# Replacements in a nanobody against a TonB C-terminal domain

The target was a TonB C-terminal domain-containing protein from Burkholderiales, and the sequence used may cover just one domain of it. The site lay mostly on β-strands, where hydrophobic and aromatic side chains sat beside basic and polar ones.

Target sequence: MPSAGPASTAPATDGSTAPAAAAPPARIDLPSASAAYLSNPPPPYPPLSRRLGEQGKVVVRVRIEADGTASAAEVRTSSGFERLDQAALQTVLRWKYVPGKRNGVPEAMWYLIPIQFVLE

The binder was a 114-residue nanobody (VHH), numbered sequentially along its chain rather than by an antibody scheme.

Starting sequence: QVQLQESGGGLVQAGGSLRLSCAASGSDFSGAIMGWYRQAPGKQREFVAISFSGREFYAGSVKGRFTISRDNAKNTVYLQMNSLEPEDTAVYYCNVETVDDDYWGQGTQVTVSA

The two are predicted to dock like this:
């Protein structure tokens, strides 16, 4: 990948002559759902789950786009109750996010979100 | 290659305390969920506690008695278990979840006698 090709004093193919000499590591900023201005409400507790005493933790894997919206979500770890899992999925798909960034530039990334359902 | 090294299990009398440790190596875990699950004989594995993004989450049955903590510099998660009850008897598993993979330790036995 040297821009000057194999004839340059470069590189191990990584690019051009001088600029390829040790590109700094990319800075990756992970997405976030928690900034106050996002106003992300927690999932509503499903009424039947509340009556049956169902509780648990769901881990959702969500694809967060560069514009801060979710484009996909899947249950990574089930609560053990499908109703709770579905409430979590539906909710995180509606949330707004601070997008992940690569060197300050927004970029689509996967993110894990634990959601806990606890009865008082 | 990711490796999880658990320690700290054992036998303790009711009311006692134990501290579990799990050291993870072989990757960058800065964005990972790290935590503990347990499995009692004849029961399904259940959530105990996790640490994620500077926050801690607990199962209702252990809240107030157990404390999870994490040292990101050492990629290590700890579970301080106080006021142990016989119902806490189980194999405790360290878990590390990343966006790509899910890793489990081999488990450490915790036995709480009356």
């Amino acid at each position: 990948m040297p821009s000057a090709g194999p004839a340059s004093t470069a590189p191990a193919t990584d690019g051009s002559t001088a600029p390829a000499a040790a590109a700094p590591p990319a800075r990756i900023d992970l997405p976030s759902a928690s900034a106050a201005y996002l106003s992300n409400p927690p999932p509503p507790y499903p009424p039947l789950s509340r009556r049956l005493g169902e509780q648990g933790k769901v881990v959702v894997r969500v694809r967060i786009e560069a514009d801060g919206t979710a484009s996909a979500a899947e249950v990574r770890t089930s609560s053990g109750f499908e109703r709770l899992d579905q409430a979590a999925l539906q909710t995180v798909l509606r949330w707004k996010y601070v997008p992940g960034k690569r060197n300050g530039v927004p970029e689509a990334m996967w993110y894990l979100i634990p959601i806990q359902f606890v009865l008082e | 290659q990711v490796q999880l090294q658990e320690s700290g299990g054992g036998l303790v009398q009711a009311g006692g305390s134990l501290r579990l440790s799990c050291a993870a190596s072989g990757s960058d875990f800065s964005g990972a969920i790290m935590g503990w699950y347990r499995q009692a004989p004849g029961k399904q594995r259940e959530f105990v506690a996790i640490s994620f993004s500077g926050r801690e989450f607990y199962a209702g049955s252990v809240k107030g008695r157990f404390t999870i903590s994490r040292d990101n510099a050492k990629n290590t998660v700890y579970l301080q278990m106080n006021s142990l009850e016989p119902e806490d008897t189980a194999v405790y598993y360290c878990n590390v979840e990343t966006v790509d993979d899910d890793y489990w330790g081999q488990g450490t036995q915790v036995t709480v006698s009356a």

All structures and outcomes here were computed, and no affinity was measured. Each design was built on the current lead and compared with it, beginning with the starting nanobody.

## Design 1: Y58L

Binder Y58, in CDR2, made a backbone hydrogen bond to target Q116. With Y58L, the nanobody was predicted to bind about as well as before. Leucine kept the bond, which suggested that the main chain mattered more here than the aromatic ring. The current lead was unchanged.

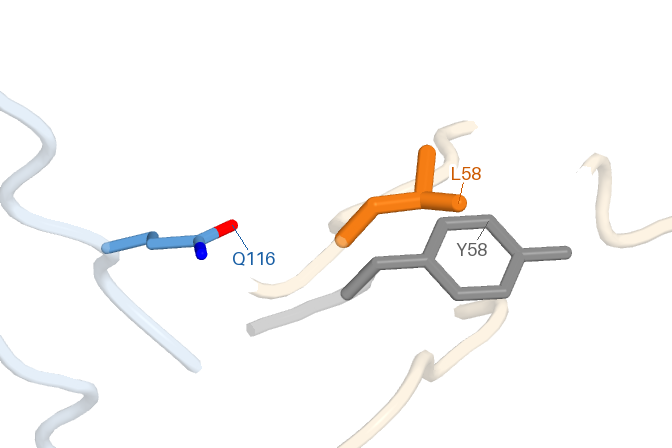
Y58L beside target Q116, with the old side chain gray, the new one orange and target residues blue, as in all the close-ups. Here and below, any dashes link polar atoms that lie close in one sampled model; the text follows the consensus of the predictions, so the two can differ.

## Design 2: F57W+A59G

In CDR2, F57 rested against target P114 and Q116, while A59 only grazed Q116. When F57W+A59G went in, predicted affinity held. Tryptophan covered the same residues, glycine made no lasting contact, and binder V99 picked up target L112. The larger ring seemed to fit in this setting without adding much, and the pair was not kept.

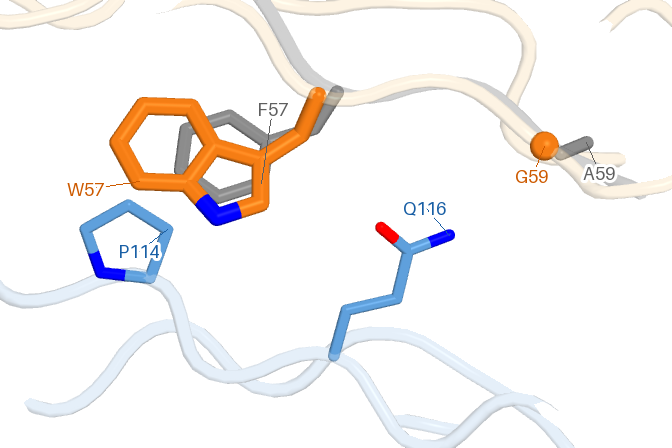
F57W+A59G with target P114 and Q116.

## Design 3: I50A

Binder I50, in CDR2, lay against target K57 and P114. I50A greatly improved predicted binding. Alanine had no steady contact with the target, but binder E97 gained a salt bridge to K57. The branched isoleucine may have crowded the lysine, so that trimming it let the surfaces settle together better. This design became the current lead.

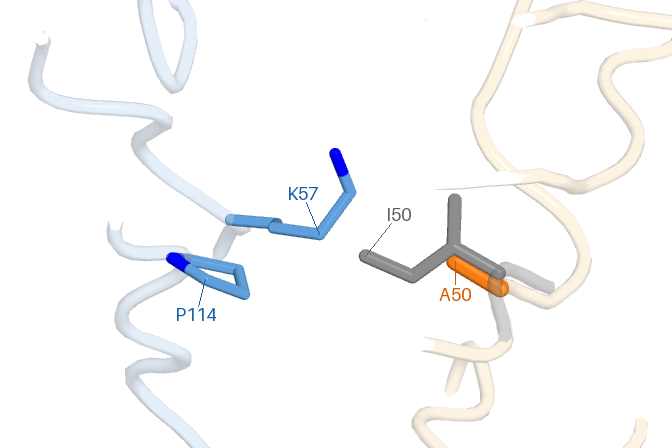
I50A with target K57 and P114.

## Design 4: F52V

The CDR2 ring of F52 sat against target Y111 and P114. F52V made the nanobody a weaker binder in the model. Valine still reached P114 but lost Y111, probably because it was too short to span both rings. Phenylalanine stayed.

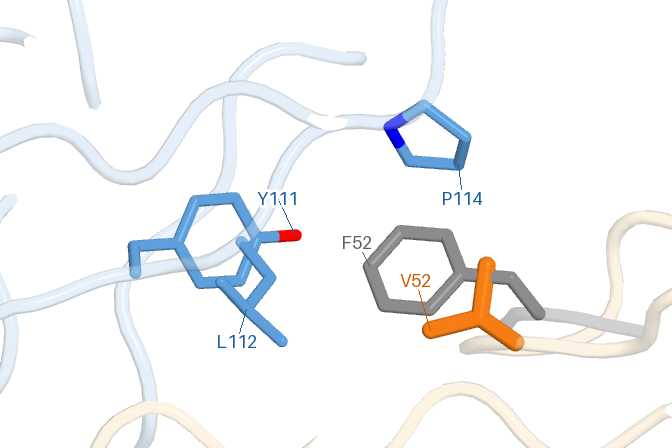
F52V with target Y111, L112 and P114.

## Design 5: Y58Q+E97F

Y58 held its backbone bond to target Q116. E97, in CDR3, paired with target K57, touched V59 and hydrogen-bonded to T77. With Y58Q+E97F, predicted affinity fell sharply. The nanobody could not be placed reliably, so no new contacts could be read. Phenylalanine cannot make glutamate's polar bonds, a plausible cause, but the effect of Y58Q could not be separated out. Both were dropped.

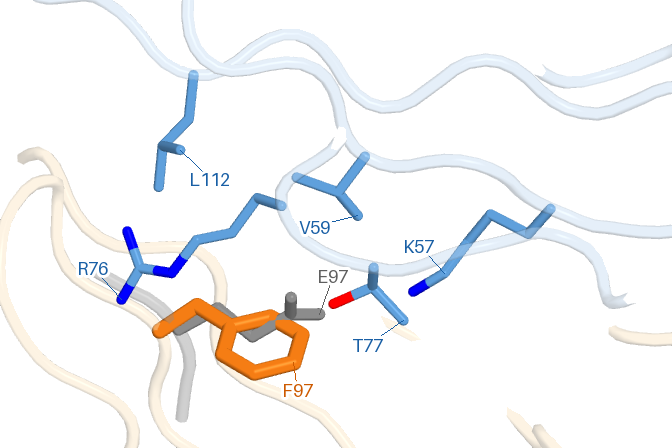
E97F with target K57, V59, R76, T77 and L112.

## Design 6: S53Q

Binder S53, in CDR2, had no stable contact with the target. S53Q left predicted binding essentially where it was. The longer glutamine reached target Y111 and formed a hydrogen bond, which perhaps only replaced bonds to water. It was not carried forward.

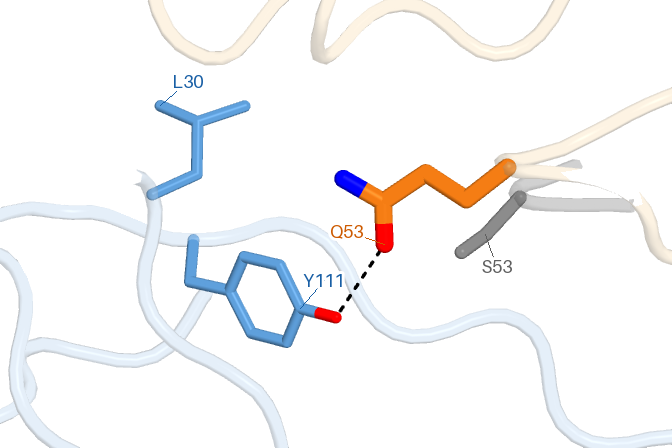
S53Q with target L30 and Y111.

## Design 7: D100W

D100, in CDR3, only brushed target R76. D100W made the nanobody bind much worse in the prediction. Tryptophan lay against target R61 and W110, while the salt bridge from binder E97 to K57 disappeared. The bulky ring may have shifted CDR3, and it also removed a negative charge near the target's arginines. The current lead stood.

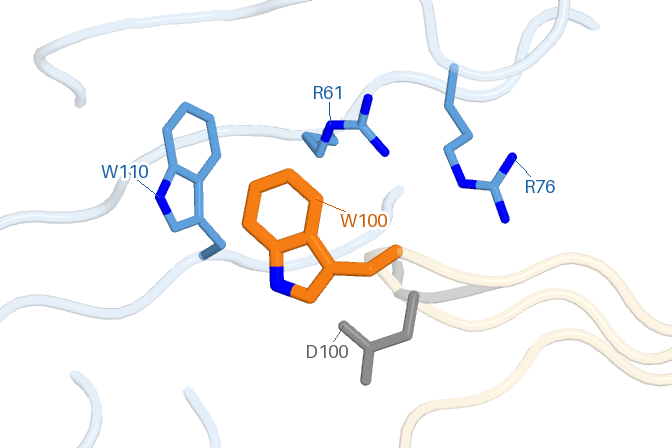
D100W with target R61, R76 and W110.

## Design 8: T98E+D101W

In CDR3, T98 made a backbone hydrogen bond to target R76, and D101 touched that arginine lightly. When T98E+D101W went in, computed affinity dropped steeply. The backbone bond survived and W101 remained marginal. Salt bridges even appeared from binder K63 to target E120 and from binder D100 to target R61. These contacts did not explain the loss, and the pair was discarded.

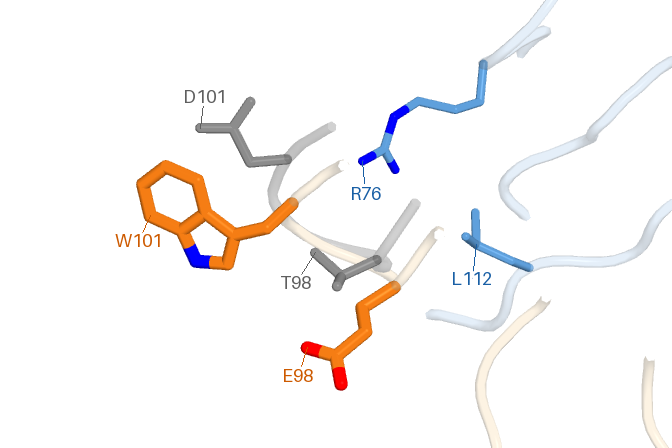
T98E+D101W with target R76 and L112.

## Design 9: I33M

Binder I33, in CDR1, nestled against target V59, L112 and P114. I33M severely impaired predicted binding. Methionine kept V59 and P114 but lost L112, which binder F52 now touched, and the E97 salt bridge to K57 was gone. A compact, branched side chain apparently filled this hydrophobic patch better than a long, flexible one. Isoleucine was retained.

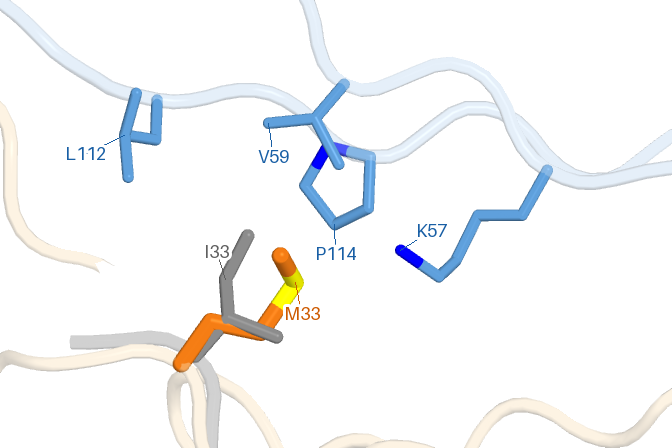
I33M with target K57, V59, L112 and P114.

## Design 10: F57W

F57 lay over target P114 and Q116, and this time it was replaced alone. F57W made the nanobody a far poorer binder in the model. No dependable complex emerged. Tryptophan had been tolerated in design 2, where glycine sat at 59 and isoleucine at 50, so its fit probably depended on one or both of those positions. The current lead kept F57.

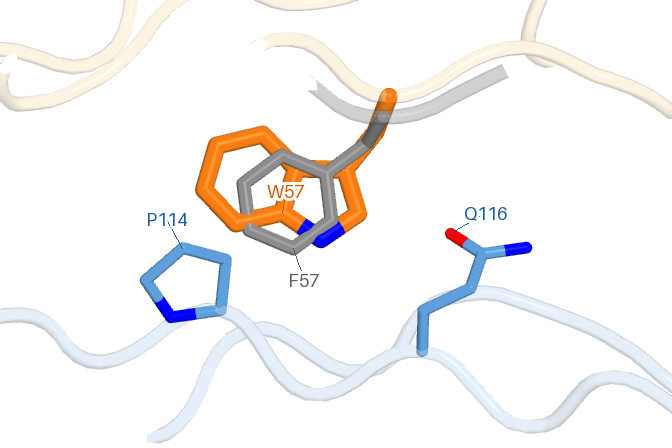
F57W with target P114 and Q116.

## Design 11: D102E

D102, in CDR3, made only glancing contact with target R76. With D102E, predicted affinity fell. Glutamate grazed target T77 instead. Since the charge was the same, the extra length may have put the carboxylate in a less useful place, although such faint contacts were weak evidence. Aspartate stayed.

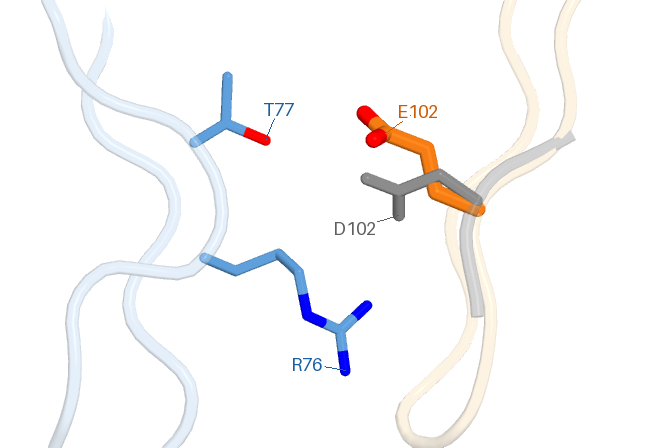
D102E with target R76 and T77.

## Design 12: F52Y+F57V

Binder F52 touched target Y111 and P114, and F57 touched P114 and Q116. F52Y+F57V markedly weakened predicted binding. Y52 kept only P114 and V57 only Q116, while binder S53 gained a hydrogen bond to Y111. Thinner packing around the target's rings was a likely cause, though neither replacement could be blamed alone. Neither was kept.

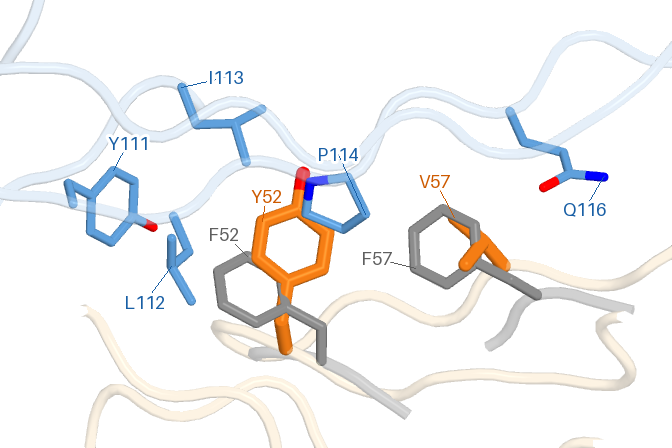
F52Y+F57V with target Y111, L112, I113, P114 and Q116.

## Design 13: F57W+Y58N

Both F57 and Y58 met target Q116, the first through packing that extended to P114 and the second through a backbone bond. F57W+Y58N made the nanobody bind far worse in the prediction. W57 touched only P114, and N58 lost steady contact, so this stretch seemed to have slipped off Q116. F57W alone had already been very costly on this lead, leaving the role of Y58N unclear. The pair was set aside.

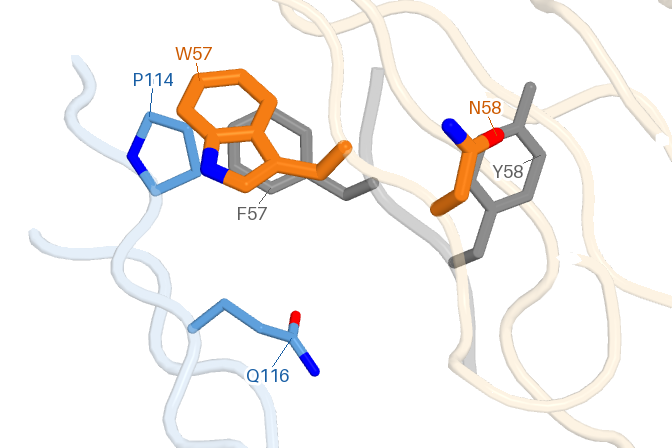
F57W+Y58N with target P114 and Q116.

## Design 14: V99E

V99, in CDR3, made backbone hydrogen bonds to target R61 and R76 and nested against W110, Y111 and L112. When V99E went in, predicted affinity plunged. The model gave no trustworthy placement. Despite the nearby arginines, this side chain occupied a hydrophobic spot, where burying a carboxylate would probably be expensive. Valine remained.

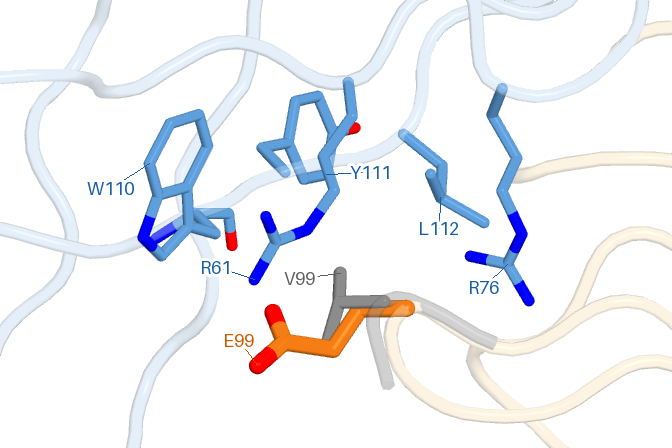
V99E with target R61, R76, W110, Y111 and L112.

## Design 15: T98V

Binder T98 was joined to target R76 by its backbone hydrogen bond. T98V impaired modelled binding. The bond persisted, and binder D100 gained a salt bridge to target R61, so the contacts offered no explanation. Valine has nearly the shape of threonine, which hinted that the hydroxyl helped, perhaps by supporting the loop. The current lead was unchanged.

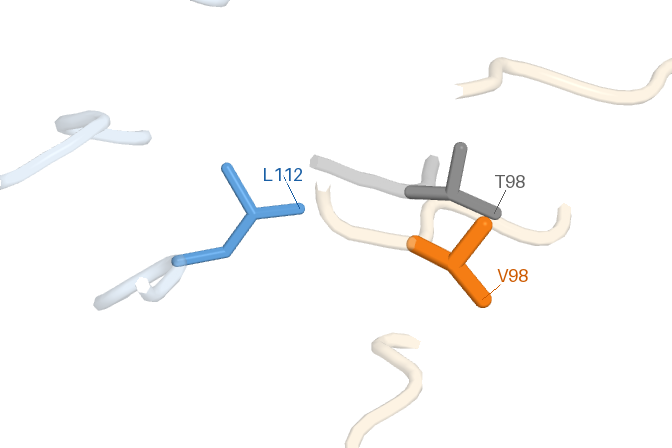
T98V with target L112.

## Design 16: D101L

D101 sat at the fringe of the interface, just touching target R76. D101L made the nanobody bind worse in the model. Leucine's contact was equally faint. An acid may suit this basic neighborhood even without a salt bridge, a reading consistent with design 8, which also lost D101. Leucine was not adopted.

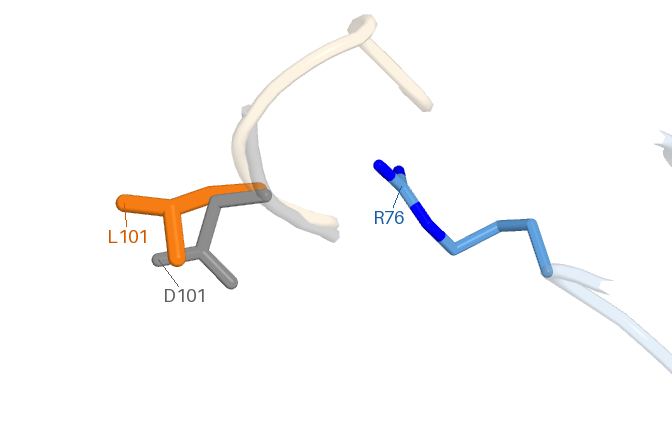
D101L with target R76.

## Design 17: S30Q

Binder S30, in CDR1, scarcely reached L30 in a target loop. With S30Q, predicted affinity rose. Glutamine lay against that leucine, probably using its methylene groups for packing while its amide could stay in water. This design, carrying I50A+S30Q, became the current lead.

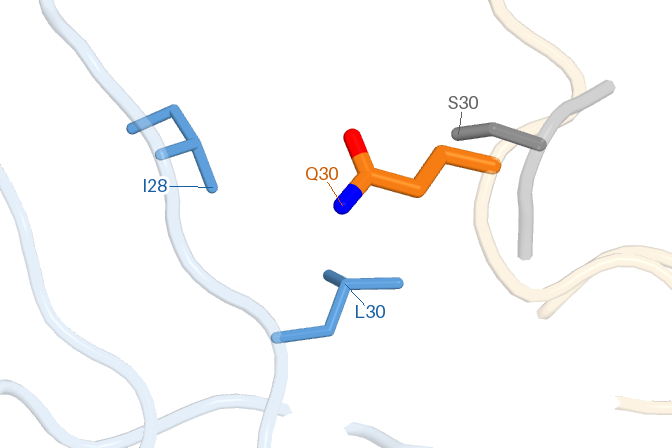
S30Q with target I28 and L30.

## Design 18: S53Q

Binder S53 still made no lasting target contact in the current lead. S53Q did not appreciably move predicted binding. Glutamine again hydrogen-bonded to target Y111, and binder D102 formed a salt bridge with target R76. As in design 6, added polar contacts seemed to bring little net benefit, and serine was kept.

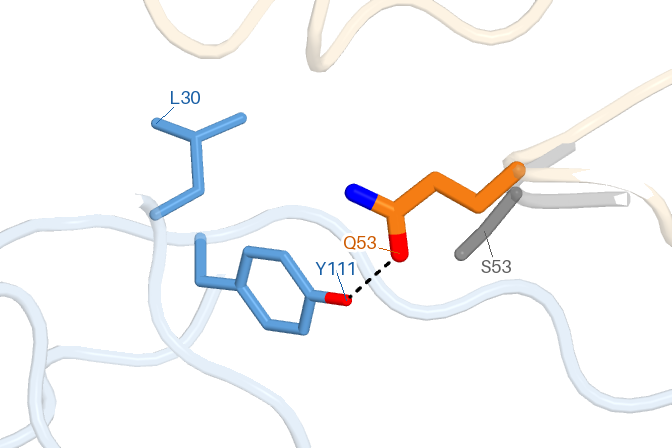
S53Q with target L30 and Y111.

## Design 19: E97Q+D100E

In the current lead, binder E97 hydrogen-bonded to target T77, though its earlier salt bridge to K57 was no longer evident. D100 skimmed target R76. E97Q+D100E made the nanobody bind better in the prediction. Q97 kept the T77 bond, E100 stayed peripheral, and binder D102 now lay against R76 and formed a salt bridge with it.

CDR3 may have settled more closely against the arginine. However, that bridge had also appeared in design 18 without a gain, and neither replacement was tested alone. Both were carried forward.

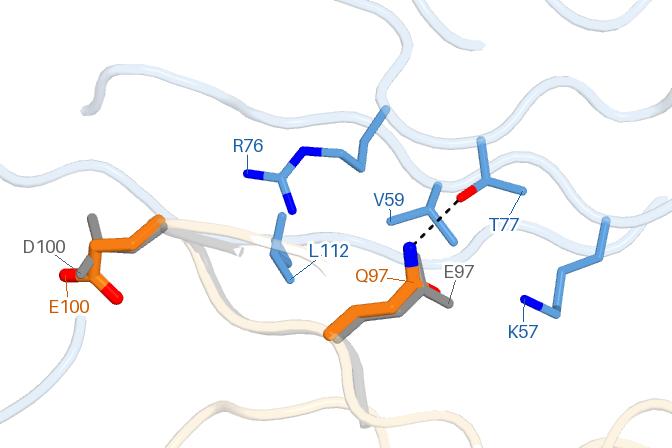
E97Q+D100E with target K57, V59, R76, T77 and L112.

## The final design

The best design overall was design 19, which carried S30Q+I50A+E97Q+D100E. It was predicted to bind far better than the starting nanobody, and its interface was modelled with confidence.

Final sequence: QVQLQESGGGLVQAGGSLRLSCAASGSDFQGAIMGWYRQAPGKQREFVAASFSGREFYAGSVKGRFTISRDNAKNTVYLQMNSLEPEDTAVYYCNVQTVEDDYWGQGTQVTVSA

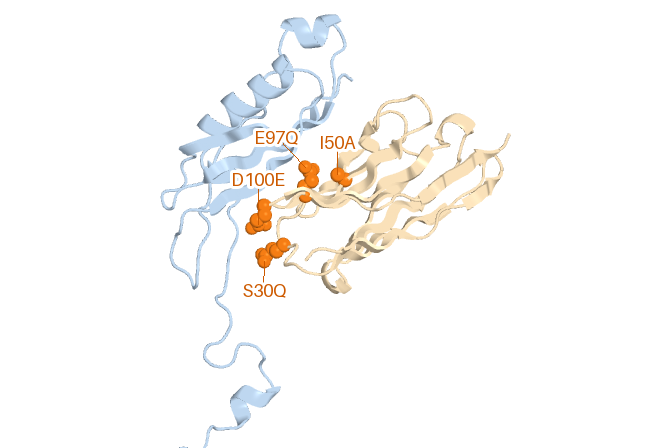
The whole final complex, with the target pale blue, the binder pale orange and the side chains that differ from the start as orange spheres.

## What this target wants from a binder

The predictions favored a closely fitted hydrophobic core. Binder I33 covered target V59, L112 and P114, and binder V99 met W110, Y111 and L112, with both positions suited to compact, branched side chains. Phenylalanine was preferred at binder 52 and 57, on either side of target P114. Framework F47 touched target K57 but was never varied. Position 50 did much better with a small alanine, even at the cost of direct contact.

Around that core, the models favored backbone hydrogen bonds from binder 58 to target Q116 and from binder 98 and 99 to the target's arginines. Threonine was preferred at 98, and a polar side chain that could bond to target T77 at 97, where no charge was needed. Acids at binder 100 to 102 suited the region near target R76, with aspartate preferred at 102. Glutamine at binder 30 extended the packing to target L30.

The predictions argued against a charge at binder 99, methionine at 33, valine at 52, and hydrophobic residues in place of the CDR3 acids. They also disfavored tryptophan at 57 with A50 and A59 in place. New hydrogen bonds or salt bridges did not by themselves mean better predicted binding, and the largest gain came from making a side chain smaller.